Mutations at the interface of a minibinder and an oxysterol-binding protein

The target is an oxysterol-binding protein from Hyphomicrobiales, or possibly one domain of it. The site is a surface of β-strands rich in nonpolar residues, together with the adjoining loops. The binder is an 81-residue miniprotein that meets it with three helices.

Target sequence: MRKLILSLALLGLAAVPATAQSIGGTYTVAGTNFDGSSYGGEATITLTSETTCTIHWETGGSSSDGICMRNDNAFSAGYAMGKEIGLVVYKVEKDGSLHGLWTIAGKDGNGTEVLTPKK

Starting binder sequence: NEEEVEERIRFLRDLRNELKQDGVKMAREMGIDDPEFVRQAFKALDQVVEAVEKALREAEKKGGGDDDEDLAAALAKLAAQ

The predicted pose of the binder on its target:
């Protein structure tokens, strides 16, 4: 019967999806603007349920706030930055980083963002 | 006021539709070869757009709907629910 317990532990490690893998916390931000110029800063993700969150950015000398929805490794947010509204899609990577593309309503183009977990 | 809110919602919906139209292309740029990721991201995106529309309408009802401070406050309030 000890073999059954070991099998459950191995199955648990191999079979468990990483959907709830720790995206809450603080991140270092490295991003690019529409014109390819770089910006940096910090972001904080606060979990509000298994699939919902808020996110706050302090980037490029300004702040933005958003609400987010998560489905597995996909993580989408809508945000406000002054009078502007934008959307961002992130992929949650195995190392815990988030790689995203963001847009602003009424403007052509996109920027990018990489969020790297802070300890 | 009401006209500005509806215009912002229209822009937001157009932005979502553009992301969805280009979503396979965007996923490839991100190095993602997973159609399920794209499907899940768009589902999340639809839910987010609905939440932001609600926040914009709530901000307009408070009598200040064009102010960026009102929008940020409305998003924070919605997120706390």
């Amino acid at each position: 019967m000890r073999k059954l317990i070991l099998s459950l532990a191995l199955l648990g490690l191999a079979a468990v999806p990483a959907t709830a893998q720790s995206i809450g916390g603080t991140y270092t931000v490295a991003g690019t603007n529409f014109d390819g110029s770089s910006y940096g800063g910090e972001a904080t993700i606060t979990l509000t349920s298994e699939t919902t969150c808020t996110i706050h950015w302090e980037t490029g000398g300004s702040s933005s706030d958003g609400i987010c929805m998560r489905n597995d490794n996909a993580f989408s947010a809508g945000y406000a930055m002054g009078k502007e509204i934008g959307l961002v899609v992130y992929k949650v990577e195995k190392d815990g980083s988030l790689h995203g593309l963001w847009t602003i309503a009424g403007k052509d183009g996109n920027g990018t963002e990489v969020l790297t977990p802070k300890k | 006021n009401e006209e500005e809110v509806e215009e912002r919602i229209r822009f937001l919906r157009d932005l979502r539709n553009e992301l969805k139209q280009d979503g396979v292309k965007m996923a490839r740029e991100m190095g993602i070869d997973d159609p399920e990721f794209v499907r899940q991201a768009f589902k999340a995106l639809d839910q987010v757009v609905e939440a932001v529309e609600k926040a914009l309408r709530e901000a307009e009802k408070k009598g200040g709907g064009d102010d960026d401070e009102d929008l940020a406050a409305a998003l924070a309030k919605l997120a706390a629910q």

All complexes are computed models, and the binding outcomes drawn from them are predictions, not measurements. Each candidate is made from and compared with the working design, the best design so far.

1. Glutamate in place of Phe11, in helix 1, gives a better predicted binder and enters the working design. Both side chains only graze target Ala105, so the contacts do not explain the gain. A charged group may suit this peripheral position better than an aromatic ring.

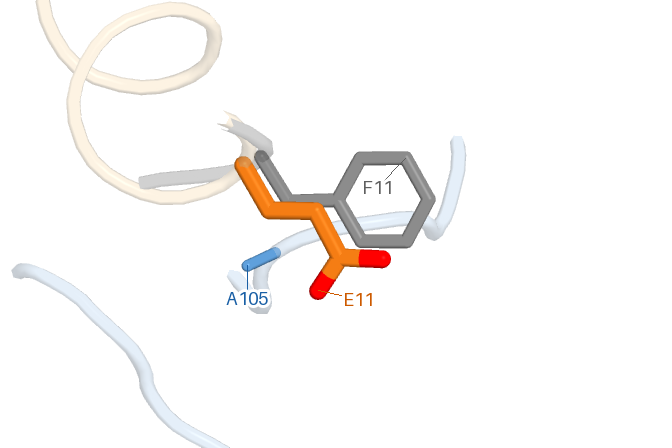
Glutamate in place of Phe11 near target Ala105, with the old side chain in gray, the new one in orange and target residues in blue. Only one of the repeated predictions is pictured each time, with dashes for its possible hydrogen bonds; the text counts only contacts that most of the models share.

2. Valine in place of Met30, in helix 1, ranks worse and is dropped. Methionine lies against target Val89, Tyr90, Lys91 and Leu101, whereas valine keeps only Leu101 and adds Thr112. The shorter, branched side chain probably cannot span the same surface, and new contacts from binder Leu19 and Met26 do not compensate.

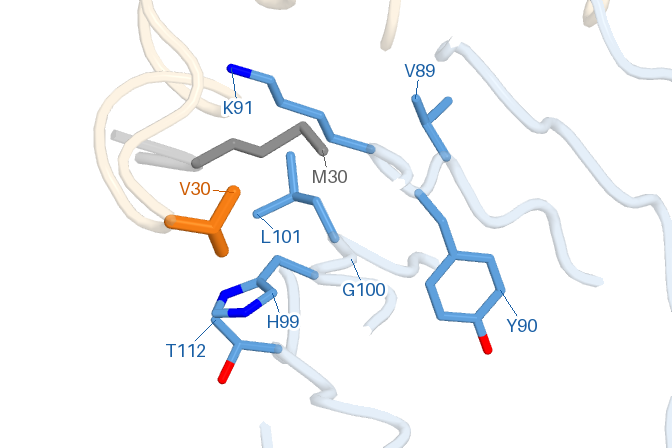
Valine in place of Met30, with target Val89, Tyr90, Lys91, Leu101 and Thr112.

3. Glutamine in place of Leu15, in helix 1, ranks about level with the working design and is not kept. Leucine rests on target Gly86, Leu87, Thr103, Ile104 and Ala105. Glutamine gives up the first two but hydrogen-bonds to the target backbone at Ile104 and Lys107, which may offset the lost nonpolar contact.

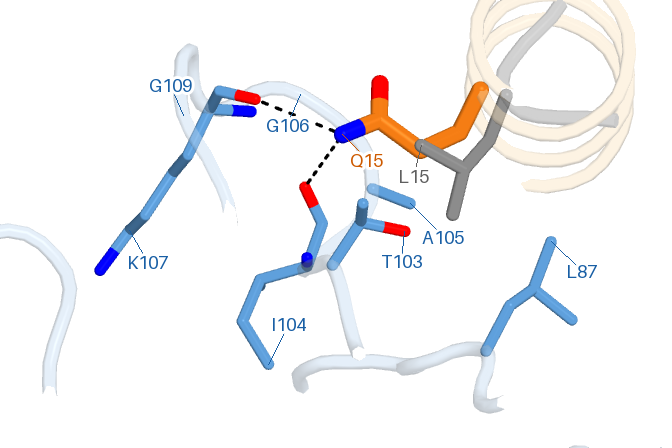
Glutamine in place of Leu15, with target Leu87, Thr103, Ile104, Ala105 and Lys107.

4. Tyrosine in place of Leu45, in helix 2, is predicted to be severely damaging, so leucine stays. Tyrosine retains the contacts with target Ser76 and Leu87 and also reaches Val88 and Val89. Wider contact need not mean a better fit: the ring may crowd the strands or bury its hydroxyl without a partner.

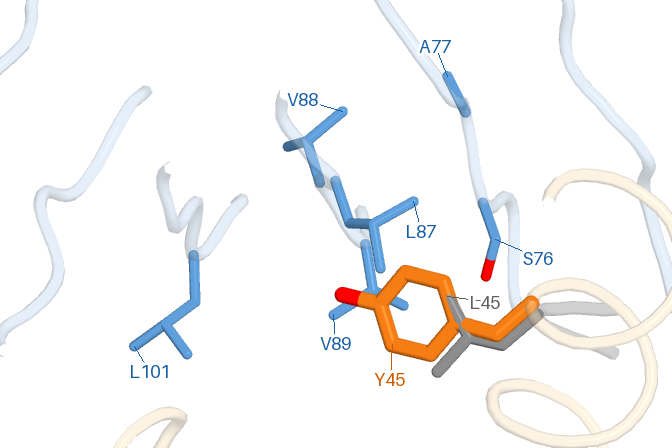
Tyrosine in place of Leu45, with target Ser76, Leu87, Val88 and Val89.

5. Glutamate in place of Asp68, in helix 3, is predicted to be tolerated, without gain, and is not adopted. Aspartate touches target Gly82 and forms a salt bridge with Lys83, while glutamate meets only Gly82. The ion pair appears to contribute little, as is common where water competes for the charges.

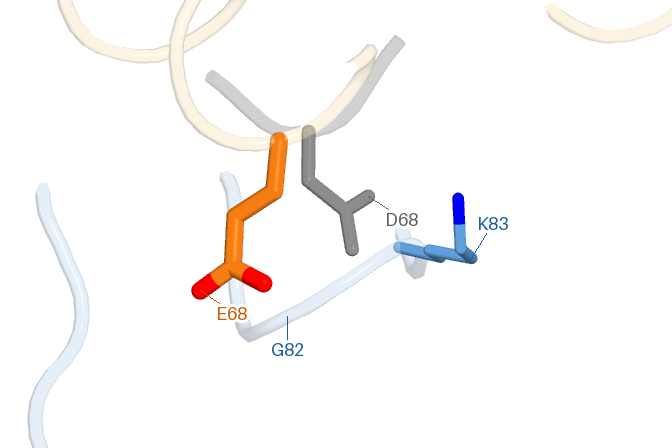
Glutamate in place of Asp68, with target Gly82 and Lys83.

6. Histidine in place of Leu15, together with alanine in place of Leu71 in helix 3, scores about the same as the working design, which stands. Histidine loses target Gly86, keeps leucine's other contacts and hydrogen-bonds to target Thr103. Alanine still touches target Ile85 but no longer Ala80. The mutations may each be neutral, or their effects may cancel.

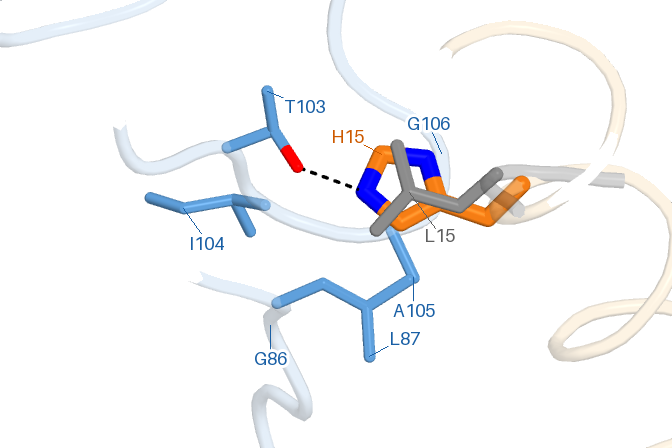
Histidine in place of Leu15, with target Gly86, Leu87, Thr103, Ile104 and Ala105.

7. Asparagine in place of Val48 and valine in place of Ala51, both in helix 2, leave predicted binding essentially unchanged, and neither is kept. Asparagine loses valine's contact with target Cys68 but hydrogen-bonds to target Ser76 and the backbone of Ile67 and Gly78. Binder Val51 settles against target Ile67, which alanine only brushes. The new bonds may merely repay the cost of removing water from an amide and the loss of binder Ala41's bond to target Ser76.

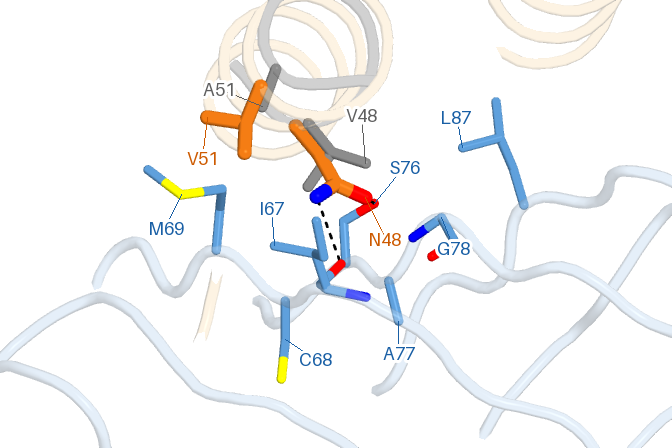
Asparagine in place of Val48 and valine in place of Ala51, with target Ile67, Cys68, Met69, Ser76 and Gly78.

8. Alanine in place of Leu15 is expected to enhance affinity greatly, and this candidate becomes the working design. Of leucine's contacts, alanine keeps only target Ala105. However, binder Glu11 now lies against target Ala105 and Gly106, and binder Leu19 reaches target Val88. Removing bulk plausibly lets helix 1 sit closer to the target, an advantage that the larger glutamine and histidine would not offer.

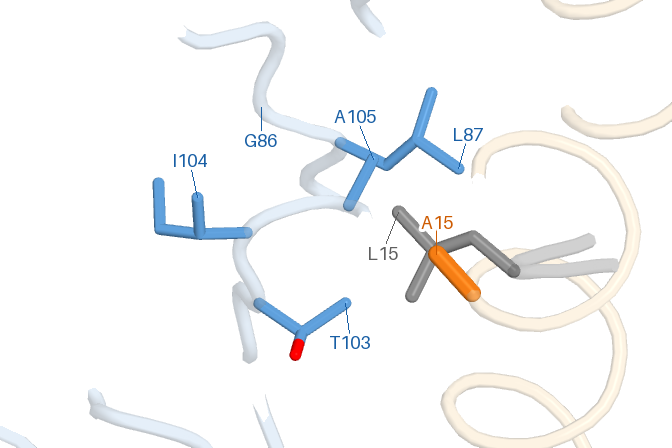
Alanine in place of Leu15, with target Gly86, Leu87, Thr103, Ile104 and Ala105.

9. Methionine in place of Ala15 scores far below the working design and is discarded. It recovers all the target contacts that leucine made, while binder Glu11 loses target Ala105 and Gly106. This reversal supports the inference that a small residue here matters more for how its neighbors sit than for what it touches itself.

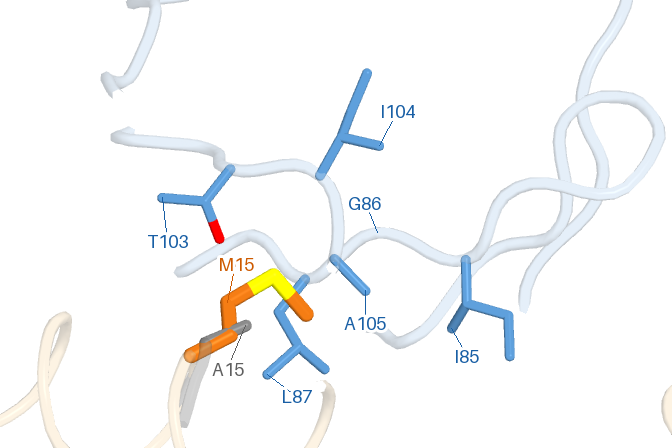
Methionine in place of Ala15, with target Gly86, Leu87, Thr103, Ile104 and Ala105.

10. Glutamine in place of Glu18, in helix 1, ranks about the same and is not retained. Glutamate sits near the negative charge of target Asp108, whereas glutamine makes no consistent contact with the target. Any repulsion that the mutation relieves is probably weak.

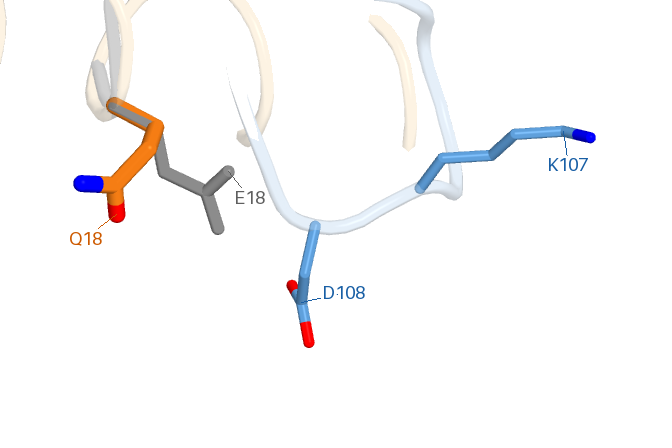
Glutamine in place of Glu18, with target Lys107 and Asp108.

11. Isoleucine in place of Leu19, in helix 1, yields a poorer predicted binder, so leucine remains. Leucine spans target Leu87, Val88, Val89, Leu101, Trp102 and Thr103, of which isoleucine retains only Val88 and Trp102. The salt bridge from binder Asp34 to target Lys91 also disappears. Since the side chains are isomers, shape is the likely cause, with branching next to the backbone limiting reach across the strands.

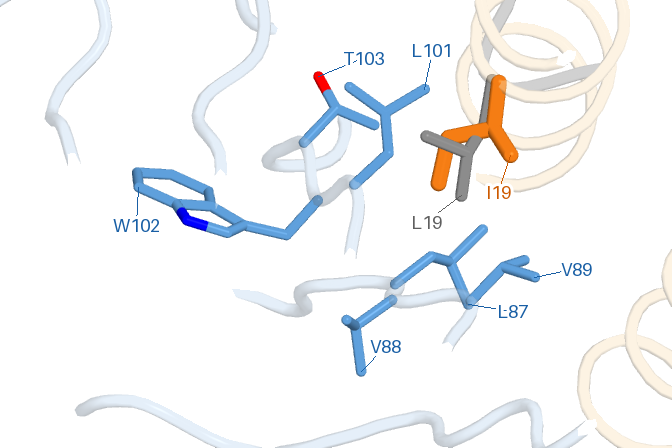
Isoleucine in place of Leu19, with target Leu87, Val88, Val89, Leu101, Trp102 and Thr103.

12. Glutamate in place of Asp68, now in the design carrying Ala15, is again predicted to be neutral and is not kept. Both side chains touch target Gly82 and Lys83, so the extra methylene seems to add nothing at this loop.

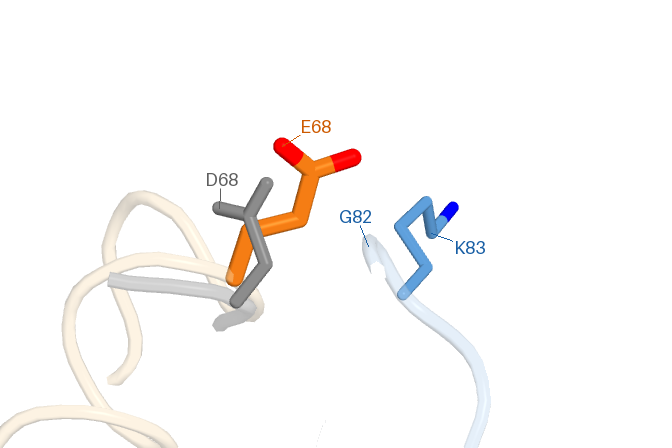
Glutamate in place of Asp68, with target Gly82 and Lys83.

13. Valine in place of Leu45 is predicted to be tolerated but does not displace the working design. Leucine contacts target Ser76, Leu87 and Val89, and valine only Val89. Set beside the tyrosine result, this suggests that the position accepts a smaller aliphatic residue much more readily than a large aromatic one.

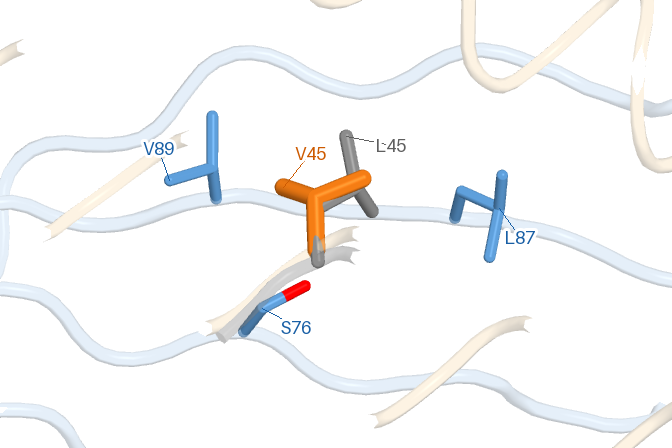
Valine in place of Leu45, with target Ser76, Leu87 and Val89.

14. Valine in place of Ala41, in helix 2, scores roughly level with the working design and is not adopted. It preserves the backbone hydrogen bond to target Ser76 and adds contacts with Ala74 and Val89. These may be worth little, or may be offset as binder Asp34 loses its salt bridge and binder Gln40 loses target Asp72.

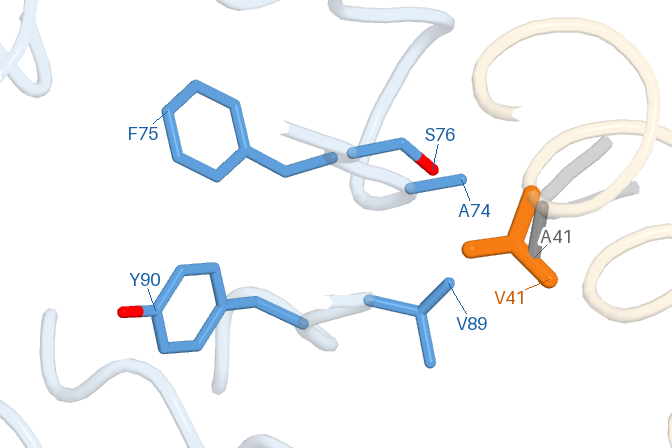
Valine in place of Ala41, with target Ala74, Ser76 and Val89.

15. A candidate with valine in place of Gly23, in helix 1, and asparagine in place of Ala44, in helix 2, ranks better and becomes the working design. Glycine scarcely reaches target Leu101, whereas valine rests against target Val89. Asparagine keeps alanine's contact with target Met69 and hydrogen-bonds to the backbone of target Ala74. Either the added nonpolar contact or the new bond could help, and neither mutation is tested alone.

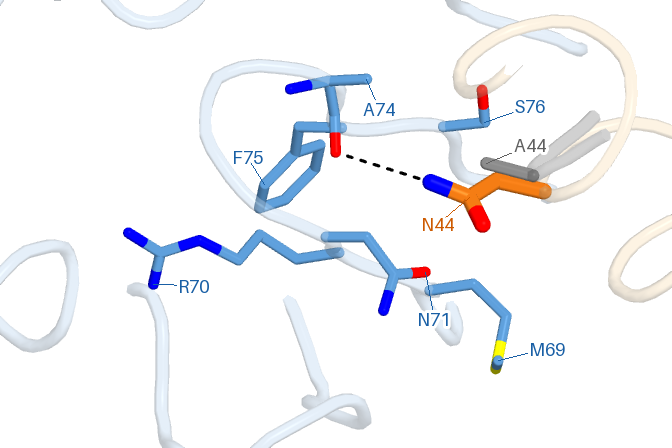
Asparagine in place of Ala44, with target Met69, Asn71, Ala74 and Ser76.

16. Serine in place of Asp68 is expected to leave affinity about unchanged and is not kept. Like aspartate, serine touches target Gly82 and Lys83, and elsewhere binder Asn44 gains a hydrogen bond to target Asn71. A negative charge appears unnecessary at binder position 68.

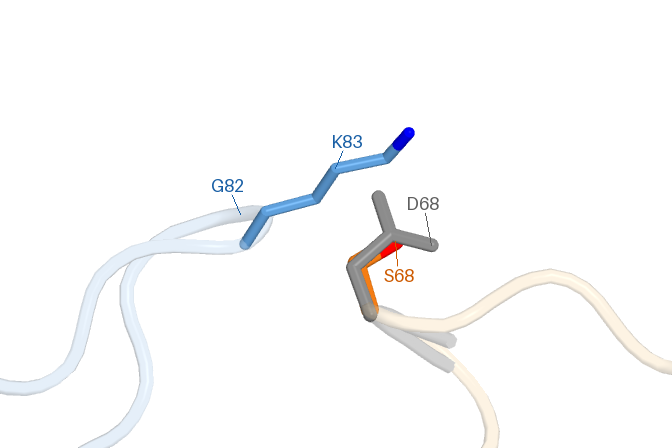
Serine in place of Asp68, with target Gly82 and Lys83.

The best design overall is candidate 15, which differs from the start by Glu11, Ala15, Val23 and Asn44. It is a far better predicted binder than the starting design, and its interface is modeled with confidence.

Final binder sequence: NEEEVEERIRELRDARNELKQDVVKMAREMGIDDPEFVRQAFKNLDQVVEAVEKALREAEKKGGGDDDEDLAAALAKLAAQ

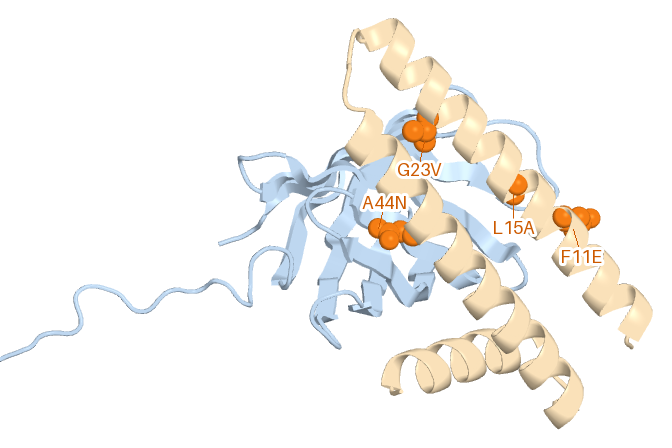
The whole final complex, with the target in pale blue, the binder in pale orange and the side chains that differ from the start as orange spheres.

The predictions favor a binder that covers the target's strands with nonpolar side chains of well-matched size. Helix 1 does best with a small residue, alanine, at position 15 beside target Ala105, leucine at 19 across the strands bearing target Leu87 and Trp102, and glutamate over phenylalanine at 11. Methionine is preferred to valine at binder position 30, although it is not among the final model's contacts. Helix 2 calls for a modest aliphatic residue at 45, and binder Val23 and Asn44 are favored as a pair. Binder Phe37, Val48, Leu71 and Leu75 extend the interface, though none is varied alone.

The predictions argue against a long side chain at binder position 15, tyrosine at 45, and β-branched residues at 19 or 30. Adjusting the charge at binder positions 18 or 68 makes little difference, and extra contacts or hydrogen bonds do not by themselves ensure better predicted binding.